Client: How can a small helical binder grip a surface crowded with lysines and arginines, whose charged tips favor water, with a few greasy side chains among them? That is the problem posed by this site on a ProQ/FINO family protein from an unclassified Ensifer.

The target sequence is: MRDRPSPTRAFKGSSGQVLAREKDVSRGAAINELLTRRIAVLPANVGDPIQPFALGLWKEIRCLLKPELSVSTLRKATGCYVYSRGYQLAMAQPGSVRYDINGLPVETVSDNDRLSAQIIHARLRTGSTRKTP

The starting minibinder is: SEEEEEEDAKEDALAMIEYFEHMVKEVEDDKELAEELLAEMRETLEEFKQMNLPEKFIKELEKTLRKLIAEVKKRLQ

In silico complex, binder last:
């Protein structure tokens, strides 16, 4: 019980977890639609936590790809989700953890990966806030 | 709103660029992955042409993506 992951804090989305907005749910749904079954690590509803993927999770997800669909289609959908502002912000949080395919915590995000996520998130914010005069 | 939809589309396009920049670094000597990545980038380049976003923004995305395509093509030679 001492190794229990941080509890979900739906009312406290900005301090410990990043919560899915409608587009994060939509990106997760786009992945699930390509799979033979839905996976719990993806946010199903607005307000669900965005859960960084365990290392190596791509291979498990790929194994669930519907046989008539291409790996490339799945890779792009997954890439769009993983490189979204919400996902990168979730990775960037102090104490962020990675989750297995069932949505269970398995390890902390490394300092290097957390730093990389901070950098990527900053680039995405700058691009997203740039306005045409 | 239309402004919110435009910002969401810009974010998606920028996320795709970040994804491709990462993948170009990760391709190394894997020729099969490189061929798949080229196909993905070329498909996305065509998708950018059809997006309802400011033309200047689209041209910047296309320029970046063409640079990445050229980098991967050089590694396949």
């Amino acid at each position: 019980m001492r190794d229990r992951p941080s509890p979900t804090r739906a009312f406290k989305g900005s301090s410990g977890q990043v919560l899915a907005r409608e587009k994060d749910v939509s990106r997760g749904a786009a992945i699930n639609e390509l799979l033979t079954r839905r996976i719990a690590v993806l946010p199903a509803n607005v307000g669900d936590p965005i859960q960084p993927f365990a290392l190596g999770l791509w291979k498990e997800i790929r194994c669930l790809l519907k046989p008539e669909l291409s790996v490339s289609t799945l890779r792009k959908a997954t890439g769009c989700y993983v490189y979204s502002r919400g996902y990168q912000l979730a990775m960037a949080q102090p104490g962020s953890v990675r989750y297995d395919i069932n949505g269970l915590p398995v390890e902390t995000v490394s300092d290097n990966d957390r730093l990389s996520a901070q950098i990527i998130h900053a680039r995405l914010r700058t691009g997203s806030t740039r306005k045409t005069p | 709103s239309e402004e919110e939809e435009e910002e969401d589309a810009k974010e998606d396009a920028l996320a795709m660029i970040e994804y491709f920049e990462h993948m170009v670094k990760e391709v190394e000597d894997d020729k099969e992955l490189a061929e798949e990545l080229l196909a993905e980038m070329r498909e996305t380049l065509e998708e950018f042409k059809q997006m309802n976003l400011p033309e200047k923004f689209i041209k910047e995305l296309e320029k970046t993506l063409r640079k990445l395509i050229a980098e991967v093509k050089k590694r396949l030679q």

Consultant: Acidic side chains can pair with those charges, while nonpolar ones can cover exposed carbon, and the question is where each belongs. Every structure and binding outcome here is computed, with no experiment behind it. Each design is compared with the current lead, initially the starting binder.

Client: What happens with A15M and E47Y?

Consultant: Predicted binding is weaker. In the binder's first helix, Ala15 rests against the target's Tyr83, and methionine reaches further, to Arg27, Cys80 and Ser84. In the second helix, Glu47 gives up its salt bridge to the target's Lys76 for a tyrosine with no lasting contact. Either mutation could be responsible.

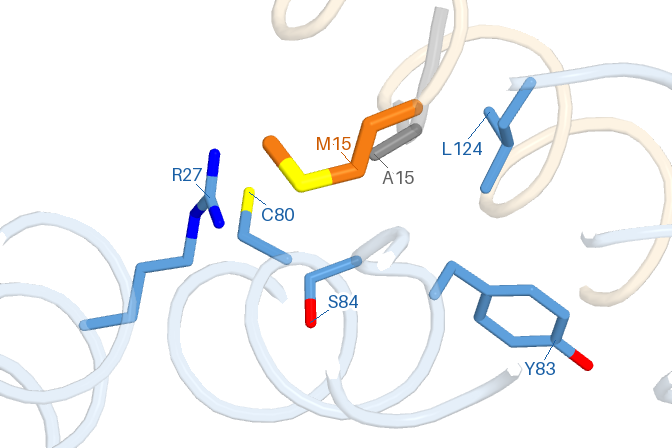
A15M beside the target's Arg27, Cys80, Tyr83 and Ser84, with the old side chain gray, the new one orange and target residues blue. In every panel, a dashed line is a polar contact in that particular model; the description keeps to bonds found in a majority of the models.

Client: What about L14N?

Consultant: It weakens predicted binding. Leu14, in the binder's first helix, lies against the target's Gly127, which asparagine only grazes. Binder Glu18 also loses touch with the target's Leu124. Glycine leaves the backbone exposed, and a leucine probably covers it better than a small polar amide.

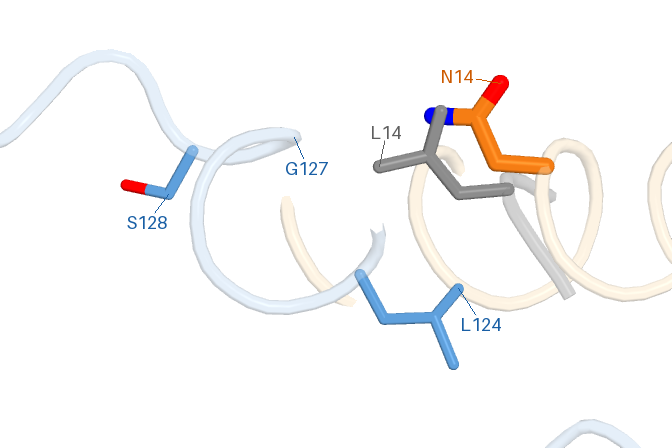
L14N with the target's Leu124, Gly127 and Ser128.

Client: And E47I?

Consultant: Predicted binding is much weaker. Isoleucine cannot replace the salt bridge to the target's Lys76 and hardly reaches that residue, while binder Met16 loses its contact there too. Together with the tyrosine design, this suggests that position 47 needs its negative charge.

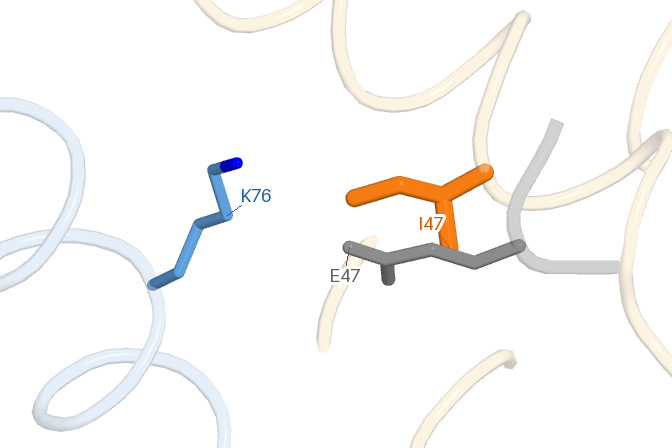
E47I with the target's Lys76.

Client: How do K10M and M16L fare together?

Consultant: They give stronger predicted binding. Both sit in the first helix. Lys10 only skims the target's Arg130, and methionine makes no persistent contact. Met16 lies against the target's Lys76 and Cys80, whereas leucine just brushes Lys76. These contacts do not explain the gain, though removing a positive charge near a basic surface may help. Both mutations enter the current lead.

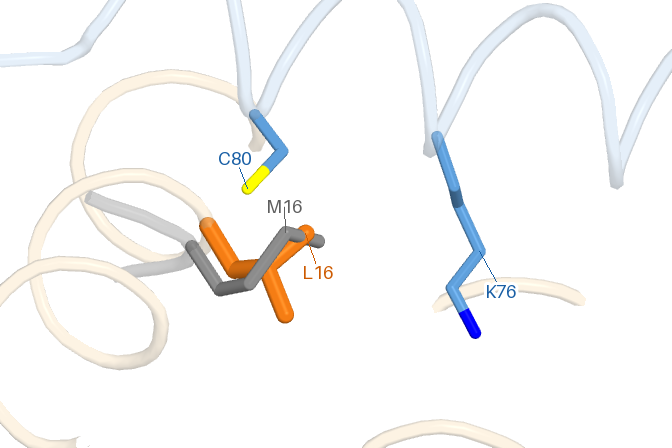
M16L with the target's Lys76 and Cys80.

Client: What do E11A and L33G do?

Consultant: Predicted binding becomes far weaker, and the binder can no longer be placed with confidence. In the current lead, Glu11 of the first helix forms salt bridges with the target's Arg27 and Arg85 and hydrogen bonds to the Arg85 backbone. Alanine can do none of that. Leu33 scarcely meets the target's Arg75, but glycine could loosen the binder's second helix, so both mutations are suspects.

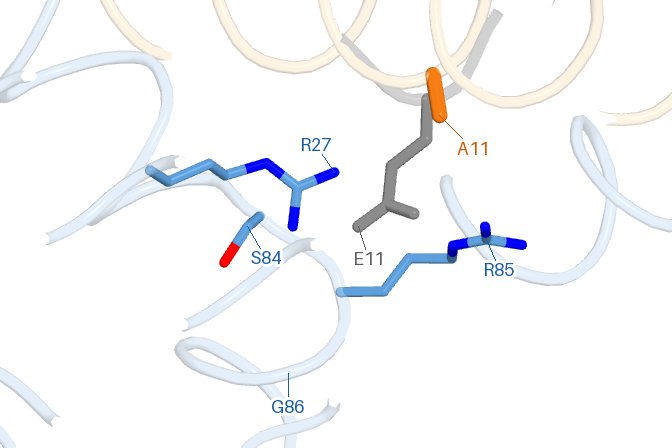
E11A with the target's Arg27, Ser84, Arg85 and Gly86.

Client: What comes of E18I with T64K?

Consultant: Predicted binding is stronger. Glu18, in the first helix, touches the target's Tyr83 and Ile120 and pairs with Arg123. Isoleucine gives up that salt bridge but nestles against all of them and Leu124. In the third helix, Thr64 grazes the target's Thr129, while lysine sits near the like charge of Arg123. Better nonpolar packing at 18 is the likelier explanation, although neither mutation is isolated. The current lead takes both.

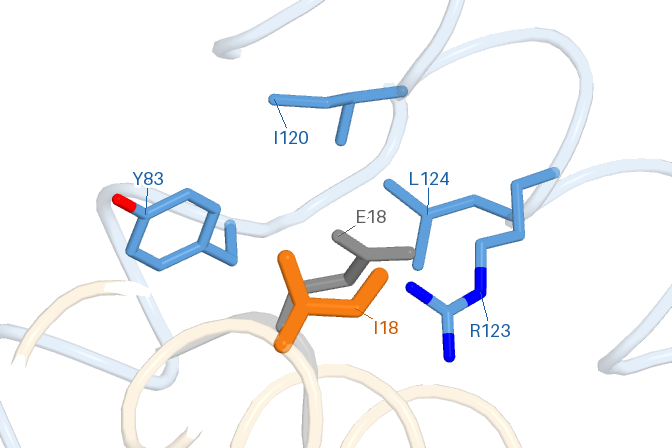
E18I with the target's Tyr83, Ile120, Arg123 and Leu124.

Client: Suppose we make A15V and K64E?

Consultant: Predicted binding is essentially unchanged. Valine keeps alanine's contact with the target's Tyr83 and adds Cys80, Ser84 and Leu124. Glutamate at 64 removes the like-charge pairing with the target's Arg123 and touches Thr129. However, binder Glu7, Met10 and Leu14 each lose a contact, so gains and losses may cancel. The current lead stays.

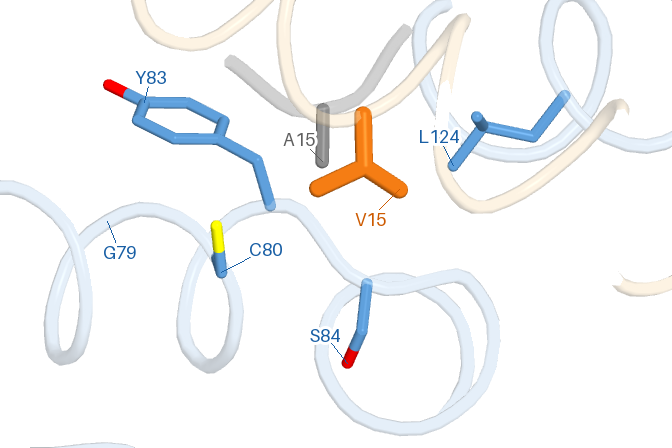
A15V with the target's Gly79, Cys80, Tyr83, Ser84 and Leu124.

Client: What is the effect of E43Y?

Consultant: The result is weaker predicted binding. Glu43, in the binder's second helix, forms a salt bridge with the target's Lys76, which tyrosine hardly touches. As at position 47, that lysine seems better served by a carboxylate than by a bulky neutral group.

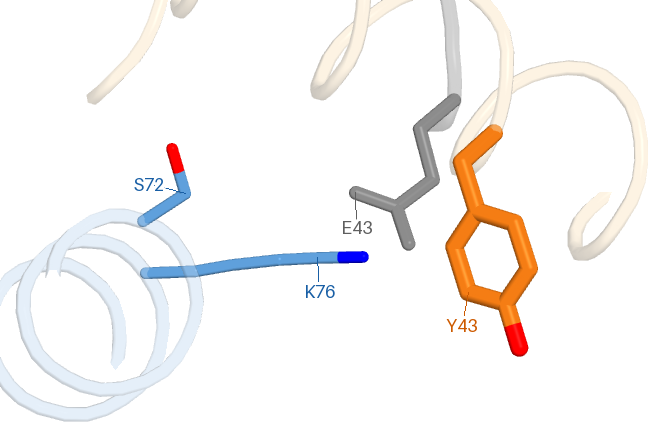
E43Y with the target's Ser72 and Lys76.

Client: How about A15W?

Consultant: Predicted binding weakens sharply. Where alanine meets only the target's Tyr83, tryptophan also spreads over Lys76, Gly79 and Cys80. Meanwhile binder Leu16 loses the target's Lys76, Glu40 loses Ser72 and Glu7 loses Thr129. The large ring probably wedges the surfaces apart, in a space that appears to accept valine.

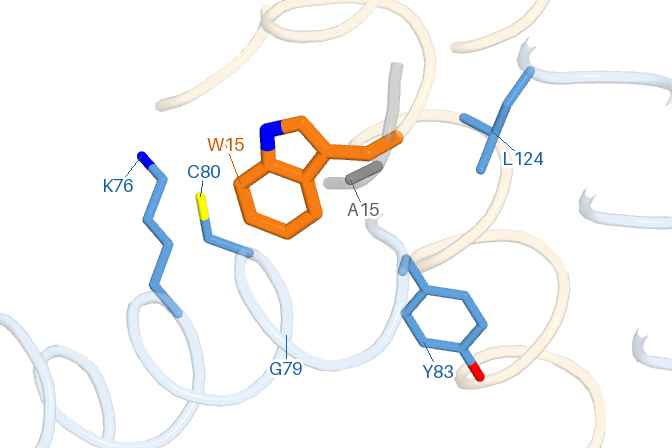
A15W with the target's Lys76, Gly79, Cys80, Tyr83 and Leu124.

Client: And E11F?

Consultant: This makes predicted binding much weaker. Phenylalanine lies against the target's Arg85, Leu124 and Ser128, but forfeits glutamate's salt bridges to Arg27 and Arg85 and its backbone hydrogen bond. With only this position changed, the design supports the idea that Glu11 is a polar anchor for the binder.

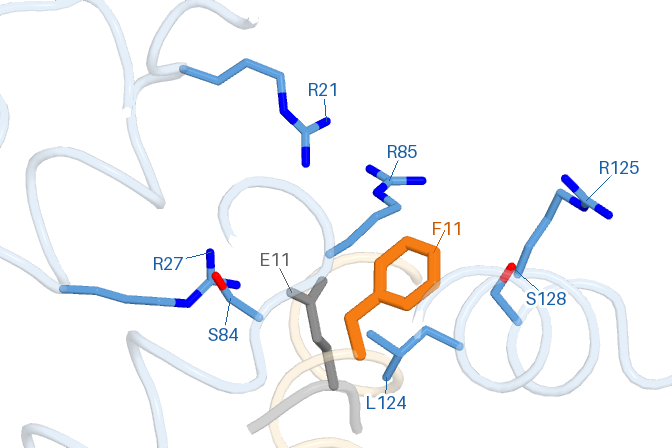
E11F among the target's Arg27, Ser84, Arg85, Leu124 and Ser128.

Client: What does D8Q do?

Consultant: Predicted binding is weaker. Both aspartate and glutamine at this first-helix position rest against the target's Lys23, and binder Glu7 loses its contact with the target's Thr129. Losing a negative charge near a lysine might matter, but the contacts offer no clear explanation.

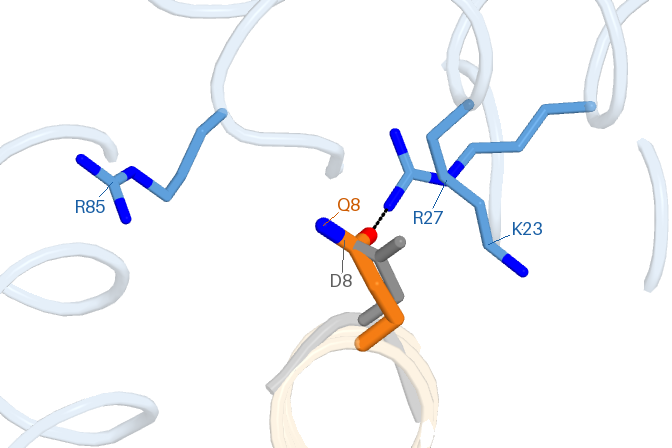
D8Q with the target's Lys23, Arg27 and Arg85.

Client: What about E7Q with L33H?

Consultant: The pair weakens predicted binding. Glu7, in the first helix, touches the target's Thr129, whereas glutamine hydrogen bonds to Ser128, including its backbone. Histidine at 33 loses leucine's faint contact with the target's Arg75. Binder Glu11 also loses its hydrogen bond to the target's Arg85 backbone, so the new bonds may come at that anchor's expense. The mutations' effects cannot be separated.

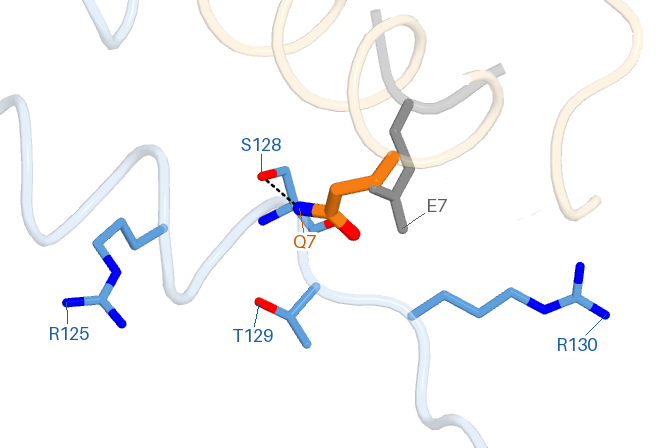
E7Q with the target's Arg125, Ser128, Thr129 and Arg130.

Client: How does D8F do alongside A15V?

Consultant: Predicted binding stays about level, and the current lead is kept. Phenylalanine has less contact with the target's Lys23 than aspartate has, while valine again adds Cys80, Ser84 and Leu124 to Tyr83. Valine may be offsetting a loss, or both mutations may be harmless. Either way, a charge at binder position 8 does not look indispensable.

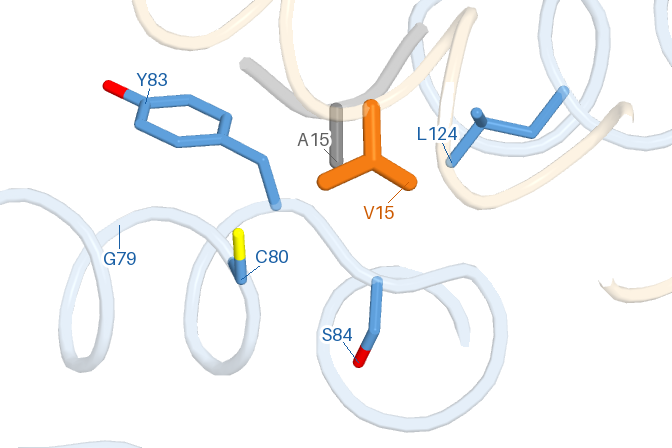
A15V with the target's Gly79, Cys80, Tyr83, Ser84 and Leu124.

Client: And Y19T?

Consultant: It strengthens predicted binding. Tyr19, in the first helix, spans the target's Arg75, Lys76, Gly79 and Tyr83, and threonine keeps just Gly79 and Tyr83. Binder Glu6 gains contact with the target's Arg130, although Ile18 loses Ile120 and Glu36 loses its salt bridge to Arg75. The smaller side chain may let the helix settle more comfortably, but the contacts alone do not account for the gain. Thr19 joins the current lead.

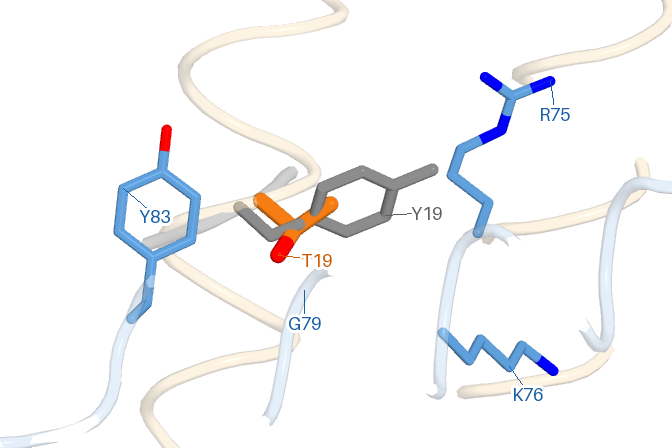
Y19T with the target's Arg75, Lys76, Gly79 and Tyr83.

Client: What happens with L14Q?

Consultant: Weaker binding is predicted. Binder Leu14 now covers the target's Leu124 and Gly127. Glutamine keeps Leu124 and hydrogen bonds to the Arg123 backbone, but leaves Gly127. Binder Glu6 and Glu7 also lose contacts with the target's Arg130 and Thr129, respectively. As with asparagine, an amide seems a poor substitute for nonpolar coverage.

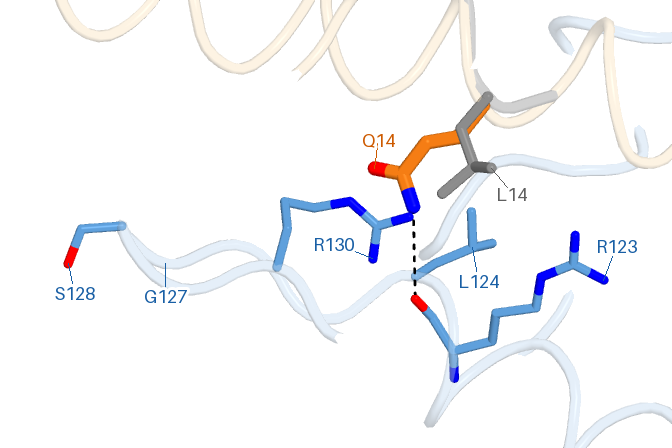
L14Q with the target's Arg123, Leu124, Gly127, Ser128 and Arg130.

Client: And D12N combined with L14Q?

Consultant: Here predicted binding is far weaker. Asp12, in the first helix, forms salt bridges with the target's Lys23 and Arg27. Asparagine still touches Cys80 but offers only a hydrogen bond to Arg27, while binder Gln14 again leaves the target's Gly127. The drop exceeds that of L14Q alone, which suggests that the charge at 12 matters, even though binder Asp8 now pairs with Lys23.

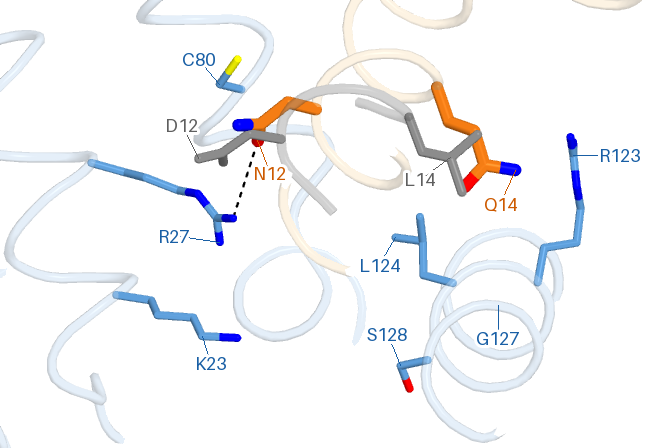
D12N and L14Q with the target's Lys23, Arg27, Cys80, Leu124 and Gly127.

Client: What about D8N with L14Q?

Consultant: Predicted binding is weaker. Asparagine preserves aspartate's contact with the target's Lys23, while glutamine keeps Leu124 and loses Gly127. The outcome resembles L14Q alone, so neutralizing binder position 8 appears less costly than neutralizing 12.

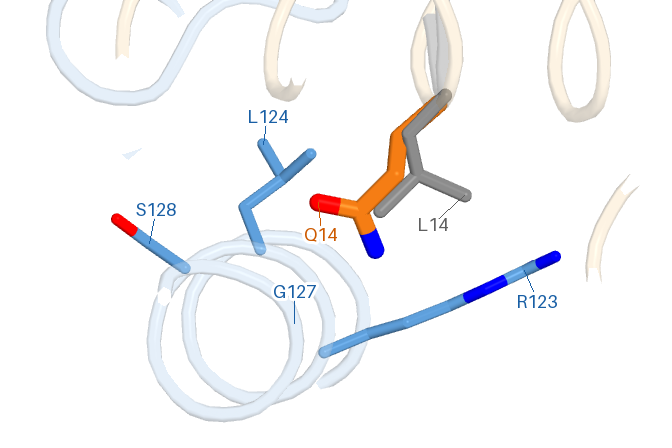
L14Q with the target's Arg123, Leu124, Gly127 and Ser128.

Client: How do E6K and H22Y fare?

Consultant: They leave predicted binding much weaker. Both are in the first helix. Glu6 forms a salt bridge with the target's Arg130, whereas lysine finds no stable partner, and tyrosine at 22 touches the target's Tyr83 as histidine does. Hydrogen bonds from binder Glu7 to the target's Arg130 backbone and from binder Thr44 to the target's Lys76 also disappear. Charge reversal is a plausible cause, but the larger ring could contribute.

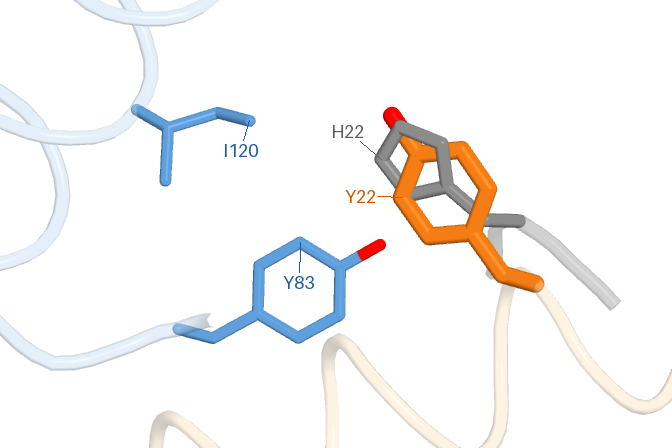
H22Y with the target's Tyr83 and Ile120.

Client: So which design is best overall?

Consultant: The one carrying K10M, M16L, E18I, Y19T and T64K. Its predicted binding is far stronger than the starting binder's, and its interface is modelled with confidence.

Its sequence is: SEEEEEEDAMEDALALIITFEHMVKEVEDDKELAEELLAEMRETLEEFKQMNLPEKFIKELEKKLRKLIAEVKKRLQ

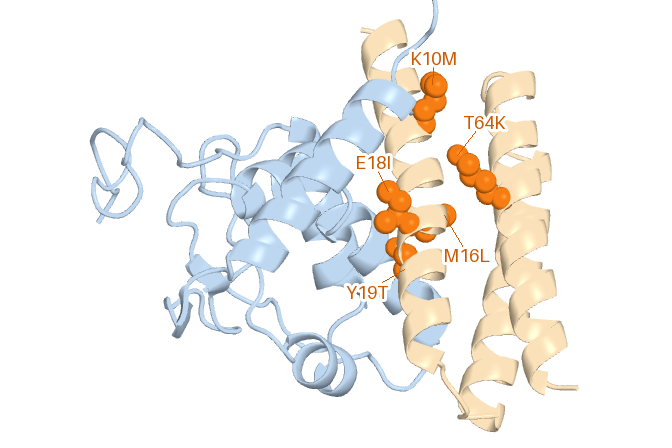
The final complex, with the target pale blue, the binder pale orange and side chains that differ from the start as orange spheres.

Client: What does this target want from a binder?

Consultant: The predictions favor acidic side chains around a compact, mostly nonpolar center. The binder's Glu11 and Asp12 serve the target's Lys23, Arg27 and Arg85, while its Glu43 and Glu47 serve Lys76. Binder Glu6 pairs with the target's Arg130, though the evidence for it comes from a double mutation.

In the center, they favor binder Leu14 over the target's Leu124 and Gly127, and probably Ile18 against Tyr83, Arg123 and Leu124. Small side chains suit the positions facing the target's Tyr83: alanine or perhaps valine at 15, and threonine at 19. Met10, Leu16 and Lys64 belong to the best binder, but their individual worth is unresolved.

The predictions argue against removing the anchoring acids, putting an amide at 14 or crowding 15 with a large ring. Extra contacts help little when they appear to displace the ones that hold the interface together.